Nanobody design against a Flavobacteriaceae phosphotransfer protein

The target is a putative two-component system histidine-containing phosphotransfer protein from Flavobacteriaceae, possibly one domain of it: MEQPNLDYINEIAGGDPTFVDKLLDVVKKELPEEIQLYEKNFNDSAFAKAAENVHKLKHKLGILGLSQGYELAIAYEEELRNGKSTLKKKFDSLLDSCNRFISDL

The starting nanobody, numbered sequentially along its chain, is: QVQLVESGGGLVQAGGSLRLSCAASGFNIRFLEVAWYRQAPGKEREWVAAITPITNRTKYADSVKGRFTISRDNAKNTVYLQMNSLKPEDTAVYYCYVENVLEYWGQGTQVTVSA

Co-folded model of the target and the binder:
């Protein structure tokens, strides 16, 4: 199925390797921090704040080429704003996949 | 080197139409969410509309729903805001905004709607 990759980052940067590195550096720094914030807010039942965390995380999913994951995150963000979390397991699996991908870079 | 440039603003009578453009340079907007914001004098900047990168889903503020249409042309690396049935309340500087792992704002374009 869909796997994290650098295709979208390369297209966004227009073949500029310095810009690719800049985008990757931001993702490597921010993704673990944003996951930690998301987990804290969800575990505290602060679902509006967790939805804000998911909003930022979806951009990481999108830029890493997870187009289906981006759509899942849109739905999950909306769920959280309405006090539901049926997509949590799928969303967390995508985050874990992205973490593994960026750690191997 | 990354730039968003808005254009198409101007003076128009109430009930009229304008089409705003947001041209991106230095990066490709195809896989990015693009939004329009506006700021009237003495007010906070408010969200107007957005278009998603993958499915091109559009969302609108209630105050512009049915009157404004956001669209994108990936070949021109440009996003548009078609504004119809303009009201004096739509008078503002309109800003293009791209959110990804990096955040970019345009310079803004003035829209003035006369009674």
């Amino acid at each position: 199925m869909e796997q994290p990759n650098l295709d979208y980052i390369n297209e966004i940067a227009g073949g500029d390797p310095t810009f690719v590195d800049k985008l990757l550096d931001v993702v490597k720094k921010e993704l673990p921090e944003e996951i930690q914030l998301y987990e804290k807010n969800f575990n505290d039942s602060a679902f509006a704040k967790a939805a804000e965390n998911v909003h930022k995380l979806k951009h990481k999913l999108g830029i890493l080429g997870l187009s289906q994951g981006y759509e899942l995150a849109i739905a999950y963000e909306e769920e959280l704003r309405n006090g539901k979390s049926t997509l949590k397991k799928k969303f967390d699996s995508l985050l874990d996949s992205c973490n593994r991908f960026i750690s191997d870079l | 080197q990354v730039q968003l440039v808005e254009s198409g603003g101007g003076l128009v009578q109430a009930g009229g139409s304008l089409r705003l453009s947001c041209a991106a340079s230095g990066f490709n907007i195809r896989f990015l969410e693009v939004a329009w914001y506006r700021q009237a004098p003495g007010k906070e900047r408010e969200w107007v509309a957005a278009i998603t990168p993958i499915t091109n889903r559009t969302k609108y503020a209630d105050s512009v729903k049915g009157r404004f249409t956001i669209s994108r042309d990936n070949a021109k690396n440009t996003v548009y805001l078609q504004m119809n049935s303009l009201k004096p309340e739509d008078t503002a500087v309109y800003y293009c905004y791209v959110e990804n792992v990096l955040e970019y704002w345009g310079q803004g374009t003035q829209v003035t709607v006369s009674a």

All structures and binding effects here are computed estimates that only experiments could confirm.

1. F31L in CDR1 and V101H in CDR3 are predicted to weaken binding greatly, so the starting design remains the template, the best design so far. Binder Phe31 rests against target Tyr8, Glu11 and Ile12, while binder Val101 meets target Leu23, Val26, Val27, Lys60 and Ile63. The variant has no reliable placement, perhaps because both edits disturb largely nonpolar contacts.

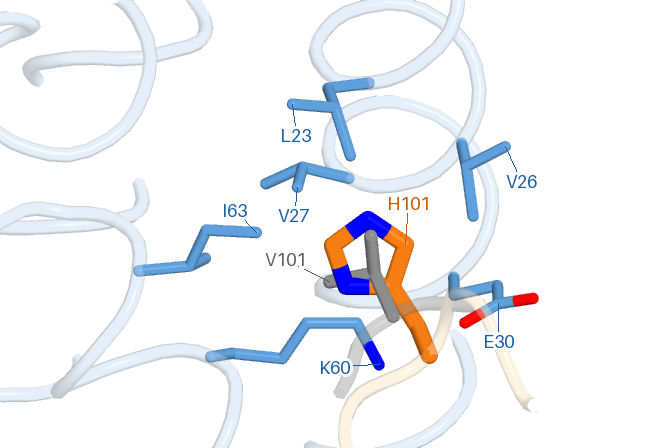
V101H near target Leu23, Val26, Lys60 and Ile63, with the old side chain gray, the new one orange and target residues blue. The close-ups each come from a single predicted structure, whose polar contacts are dashed; the text counts only contacts that most of the models share.

2. With F31M and E99Y, the nanobody is predicted to bind worse. The template's Glu99, in CDR3, hydrogen-bonds to target His55 and lies against His59. The variant's position is uncertain, but losing either that carboxylate or the ring at binder position 31 could matter.

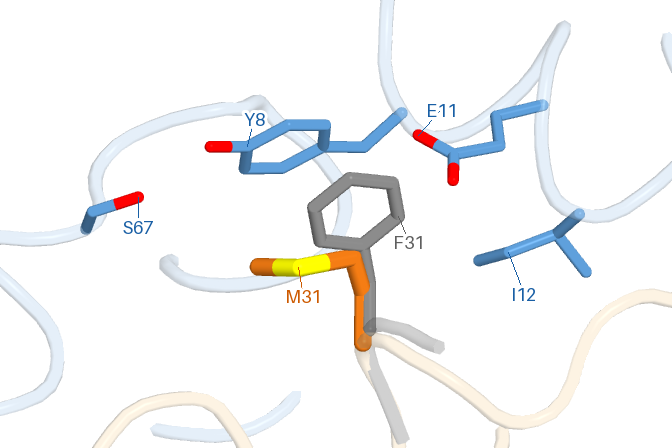
F31M with target Tyr8, Glu11, Ile12 and Ser67.

3. P53T in CDR2 and V101A leave predicted binding about the same, and the template stands. Binder Thr53 loses proline's contact with target Tyr70, and Ala101 retains only target Lys60. New hydrogen bonds, from binder Asn28 to the target's Glu11 backbone and from binder Glu99 to target His59, may compensate.

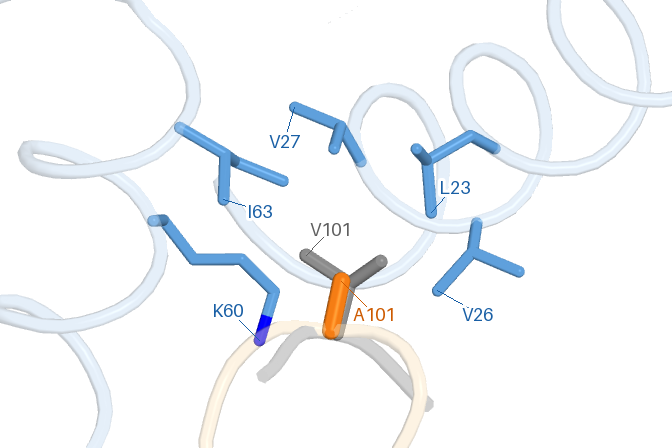
V101A with target Leu23, Val26, Val27, Lys60 and Ile63.

4. The predicted effect of R30Y in CDR1 and R57H in CDR2 is strongly negative. Binder Arg30 only grazes target Glu11, but Arg57 forms a salt bridge with target Glu71. No dependable pose emerges, possibly because both edits remove positive charge near acidic residues.

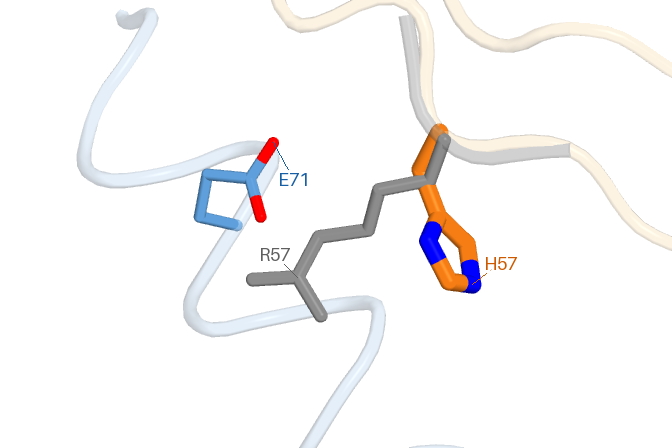
R57H beside target Glu71, with the variant laid onto the earlier design's pose.

5. Combining F31M with V101W gives a design predicted to bind far more weakly. Its placement is unresolved. Tryptophan may crowd the target surface around Leu23 and Ile63 that suits valine, although methionine also takes an aromatic ring away from target Tyr8.

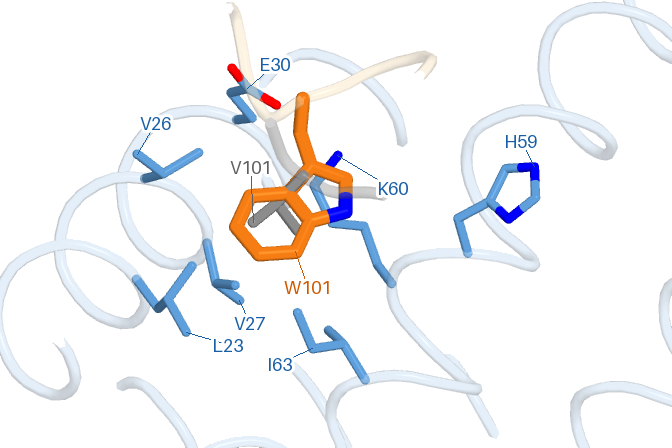
V101W with target Leu23, Val26, Val27, His59, Lys60 and Ile63.

6. R57Q with E99S comes out behind in the prediction. Neutral Gln57 gives up the salt bridge to target Glu71 and only brushes Ile74. Binder Ser99, apparently too short, makes no lasting contact where glutamate reached target His55 and His59. Either loss could explain the decline.

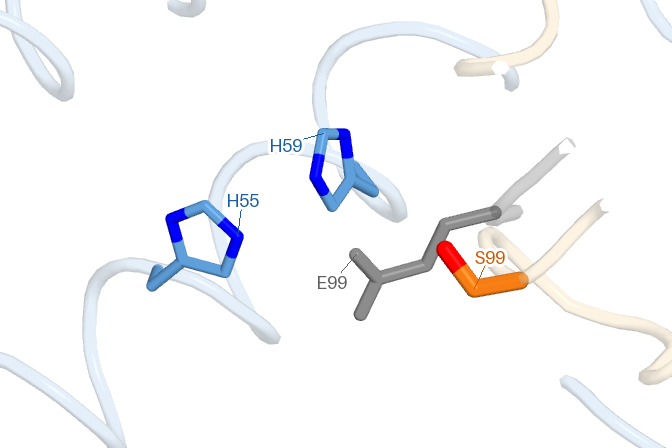
E99S with target His55 and His59.

7. N28S in CDR1 and E99D make no real difference to predicted binding and are not kept. Binder Ser28 loses asparagine's packing on target Ile12 but preserves their backbone-to-backbone hydrogen bond, which needs no particular side chain. Binder Asp99 trades the bond to target His55 for bonds to His59, suggesting that a shorter acid can find another partner.

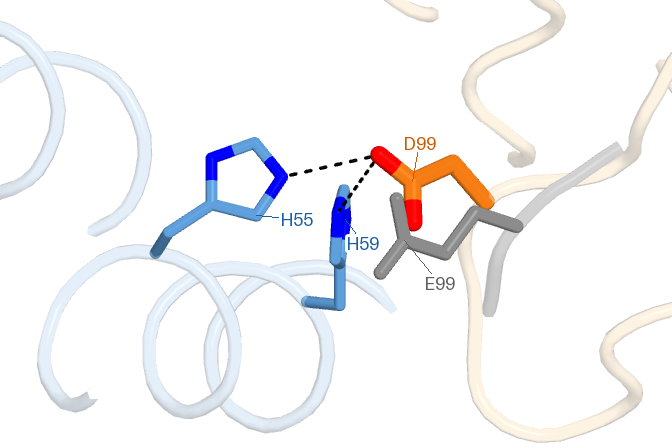
E99D with target His55 and His59.

8. F31V and R57Y are predicted to weaken binding sharply. The variant cannot be positioned with confidence. Valine offers target Tyr8 and Ile12 much less surface than phenylalanine, and tyrosine cannot replace arginine's charge opposite target Glu71.

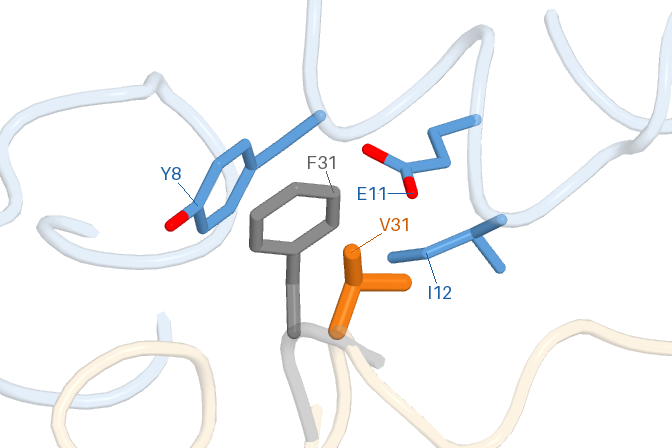
F31V with target Tyr8, Glu11 and Ile12.

9. F31Y, paired with L102K in CDR3, is predicted to bind much worse. The template's Leu102 nestles against target Phe19, Lys22 and Leu23. Lysine would bring positive charge to a greasy patch that already borders one. Without a trustworthy pose, however, the added hydroxyl of binder Tyr31 cannot be cleared of blame.

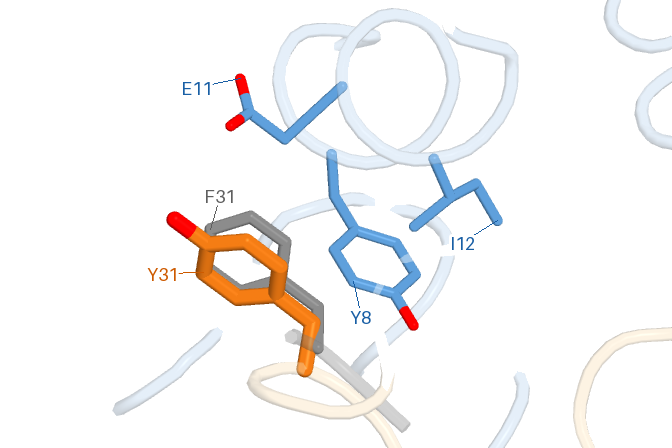
F31Y with target Tyr8, Glu11 and Ile12.

10. For E99L and Y104H, both in CDR3, the predicted effect is negative. Leucine cannot reproduce glutamate's hydrogen bond to target His55, and binder His104 loses tyrosine's faint contact with target Phe19. Elsewhere, hydrogen bonds to target Tyr70 and Glu71 disappear, and a new one from binder Glu33 to target His59 apparently fails to compensate.

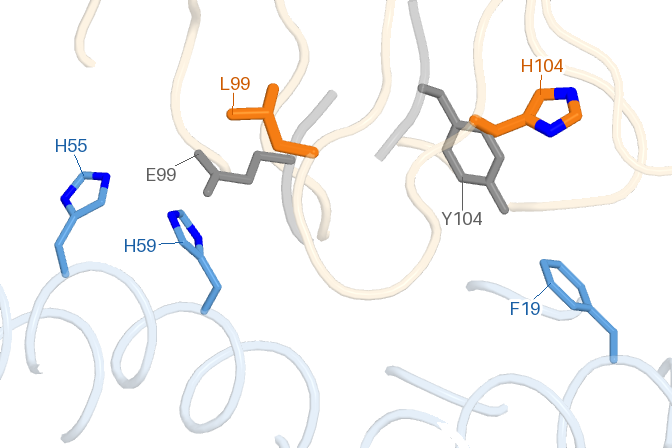
E99L and Y104H with target Phe19, His55 and His59.

11. A variant carrying E99H and L102Q falls far behind in the prediction. No convincing arrangement is found. The edits remove an acid beside the target's histidines and put a polar amide against its Phe19 and Leu23, and either may be costly.

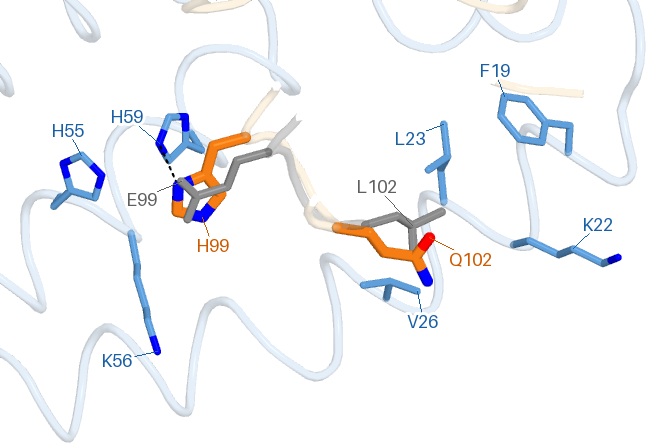
L102Q and E99H with target Phe19, Lys22, Leu23, His55 and His59.

12. With F31W and the CDR2 edit T52D, the nanobody is predicted to bind more tightly and becomes the template. Binder Trp31 keeps phenylalanine's contacts with target Tyr8, Glu11 and Ile12 and adds a hydrogen bond to Glu11, plausibly through its indole NH. Where threonine only skimmed target Tyr70, Asp52 packs against it and hydrogen-bonds to it, while binder Glu33 and Pro53 lose their hold on that residue. Either edit, or both, could supply the gain.

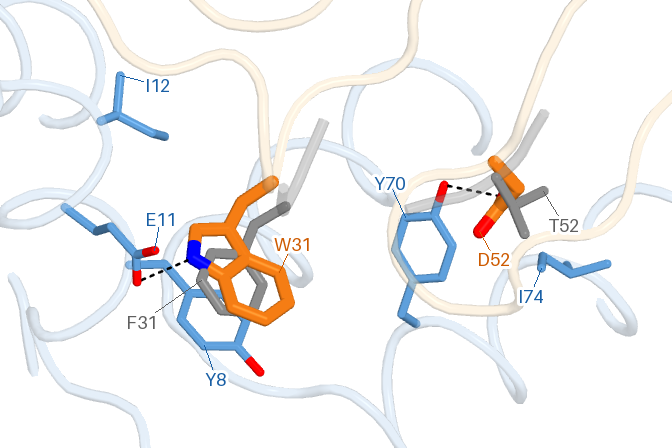
F31W and T52D with target Tyr8, Glu11, Ile12, Tyr70 and Ile74.

13. W31E and V101M are predicted to weaken binding severely. The model settles on no credible pose. Glutamate replaces a broad ring with a charge likely to repel target Glu11, while methionine may be too long for valine's place beside target Ile63.

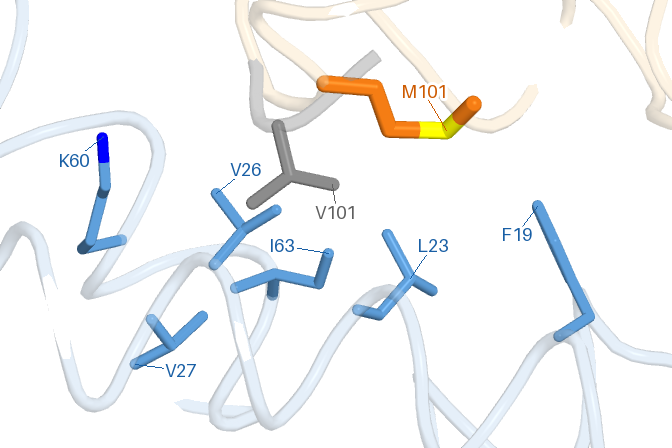
V101M with target Phe19, Leu23, Val26, Val27, Lys60 and Ile63.

14. N28R, together with N100G in CDR3, comes out ahead in the prediction, and both edits enter the template. Binder Arg28 keeps asparagine's contacts with target Glu11 and Ile12, including the backbone hydrogen bond. Binder Gly100 has less contact with target His59 than asparagine had. These contacts do not explain the gain, though positive charge near target Glu11 or a more flexible loop might contribute.

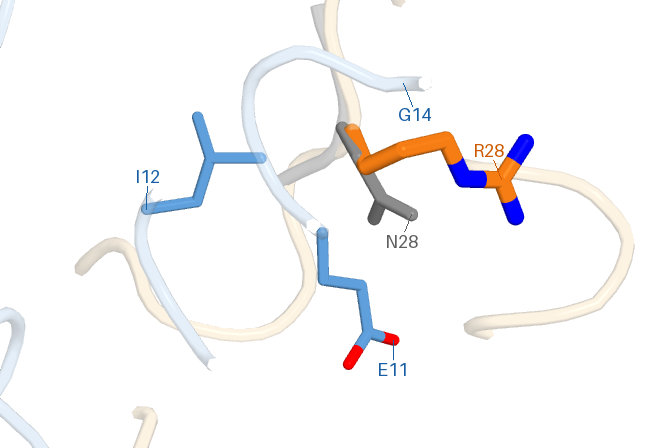
N28R with target Glu11, Ile12 and Gly14.

15. The predicted effect of D52A and G100M is large and negative. Alanine removes the hydrogen bond to target Tyr70, and binder Ile54 also loses touch with that ring. Binder Met100 reaches toward target Ile12, Phe19, Leu23, His59 and Ile63 but fits snugly against none. Such glancing contacts seem a poor exchange for the polar bond.

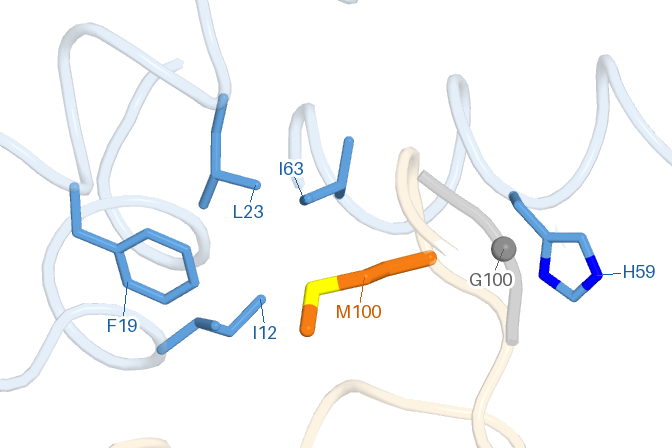
G100M with target Ile12, Phe19, Leu23, His59 and Ile63.

16. P53M with L102Y is predicted to bind more weakly. Binder Met53 loses proline's light contact with target Tyr70. Binder Tyr102 keeps target Phe19 and Leu23 and adds Val26, but neighboring Val101 loses target Lys60, and binder Glu33 loses target His59. The larger ring may shift the fit, and regaining the salt bridge from binder Arg57 to target Glu71 does not rescue it.

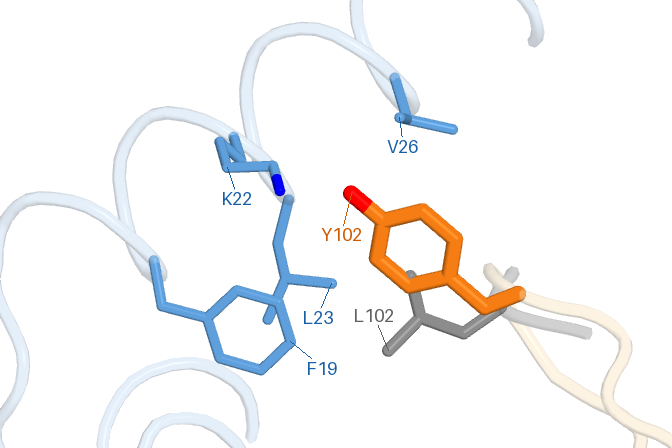
L102Y with target Phe19, Lys22, Leu23 and Val26.

17. E99Q and G100Y are predicted to strengthen binding, giving a new template. Binder Glu99 only grazes the target's histidines by this stage, and Gln99 makes no stable contact. Tyr100, unlike glycine, lies against target His55, Lys56 and His59 and hydrogen-bonds to His55. This probably outweighs the contacts binder Val101 loses with target Val26 and Lys60, although neither edit is tested alone.

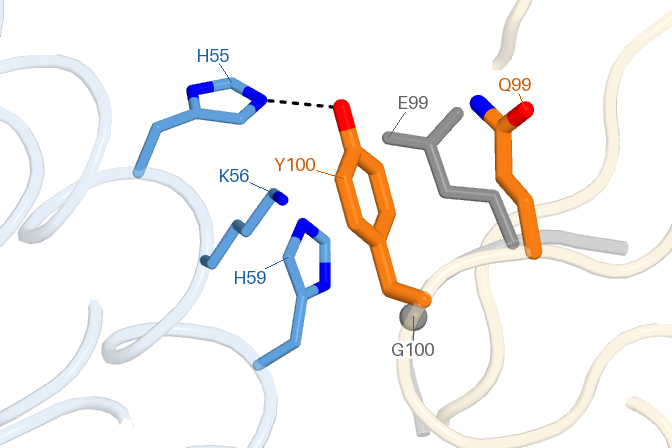
G100Y and E99Q with target His55, Lys56 and His59.

18. With D52W and L102W, the design is predicted to bind far worse. Its orientation on the target is unclear. One tryptophan replaces the small acid bonded to target Tyr70, and the other replaces the leucine against target Phe19 and Leu23, so crowding is plausible at either site.

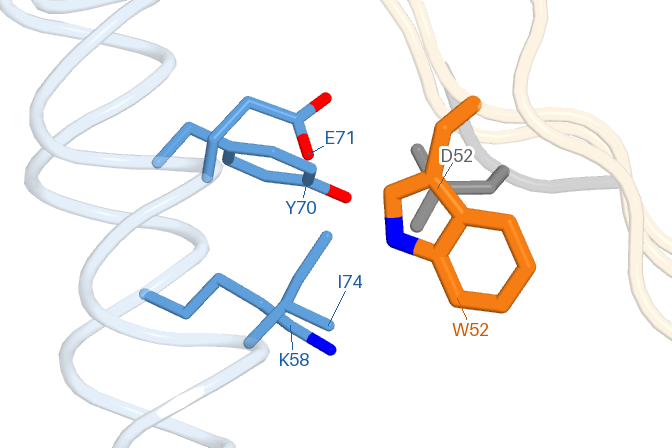
D52W with target Lys58, Tyr70, Glu71 and Ile74.

19. Y100W and L102F put the variant far behind in the prediction. Binder Trp100 abandons target His55 and Lys56, keeping His59 and reaching Leu23, Val27 and Ile63. It may displace binder Val101, which loses target His59 and Ile63. Binder Phe102 keeps target Phe19 but exchanges Leu23 for Lys22 and Val26. Extra aromatic bulk seems to disrupt the loop's fit.

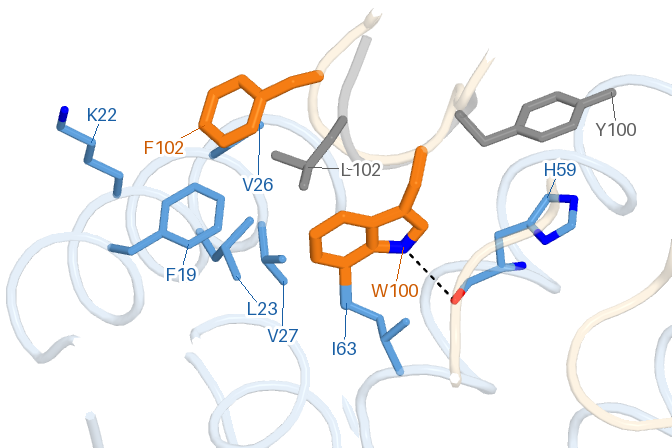
Y100W and L102F with target Phe19, Lys22, Leu23, Val27, His59 and Ile63.

The best design comes from round 17 and carries N28R, F31W, T52D, E99Q and N100Y, the last by way of glycine. It has a confidently modelled interface and is predicted to bind much more tightly than the starting nanobody: QVQLVESGGGLVQAGGSLRLSCAASGFRIRWLEVAWYRQAPGKEREWVAAIDPITNRTKYADSVKGRFTISRDNAKNTVYLQMNSLKPEDTAVYYCYVQYVLEYWGQGTQVTVSA

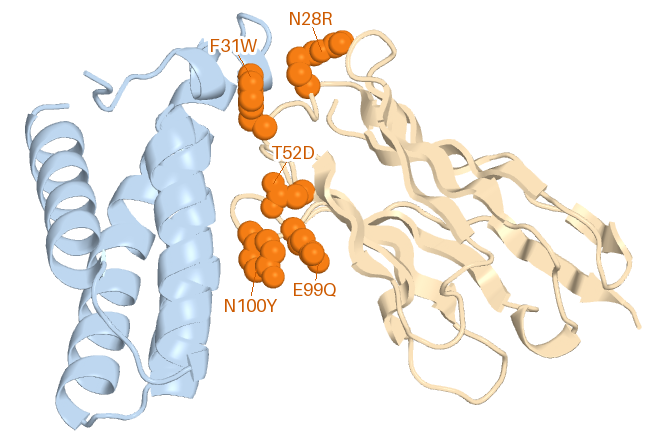
The whole final complex, with the target pale blue, the binder pale orange and side chains that differ from the start as orange spheres.

Because edits come in pairs, the preferences at individual positions are inferences. Against target Tyr8, Glu11 and Ile12, the predictions favor a broad ring that can donate a hydrogen bond, as binder Trp31 does. Beside it, binder Arg28 bonds to Ile12 through its backbone and Arg30 forms a salt bridge with Glu11. Target Tyr70 suits a small hydrogen-bonding partner, binder Asp52, with Ile54 packed alongside. Target His55, Lys56 and His59 suit tyrosine at binder position 100, and with it present, position 99 needs no acid.

On the nonpolar surface formed by target Phe19, Leu23 and Ile63, the predictions favor modest aliphatic side chains, binder Val101 and Leu102. Binder Val2, Phe27 and Tyr104 also cover Phe19. They argue against nonaromatic residues at binder position 31, alanine or tryptophan at 52, methionine or tryptophan at 100, larger residues at 101, and polar or aromatic residues at 102. Every variant replacing binder Arg57 also fares worse in the prediction, although its salt bridge to target Glu71 is absent from the best design.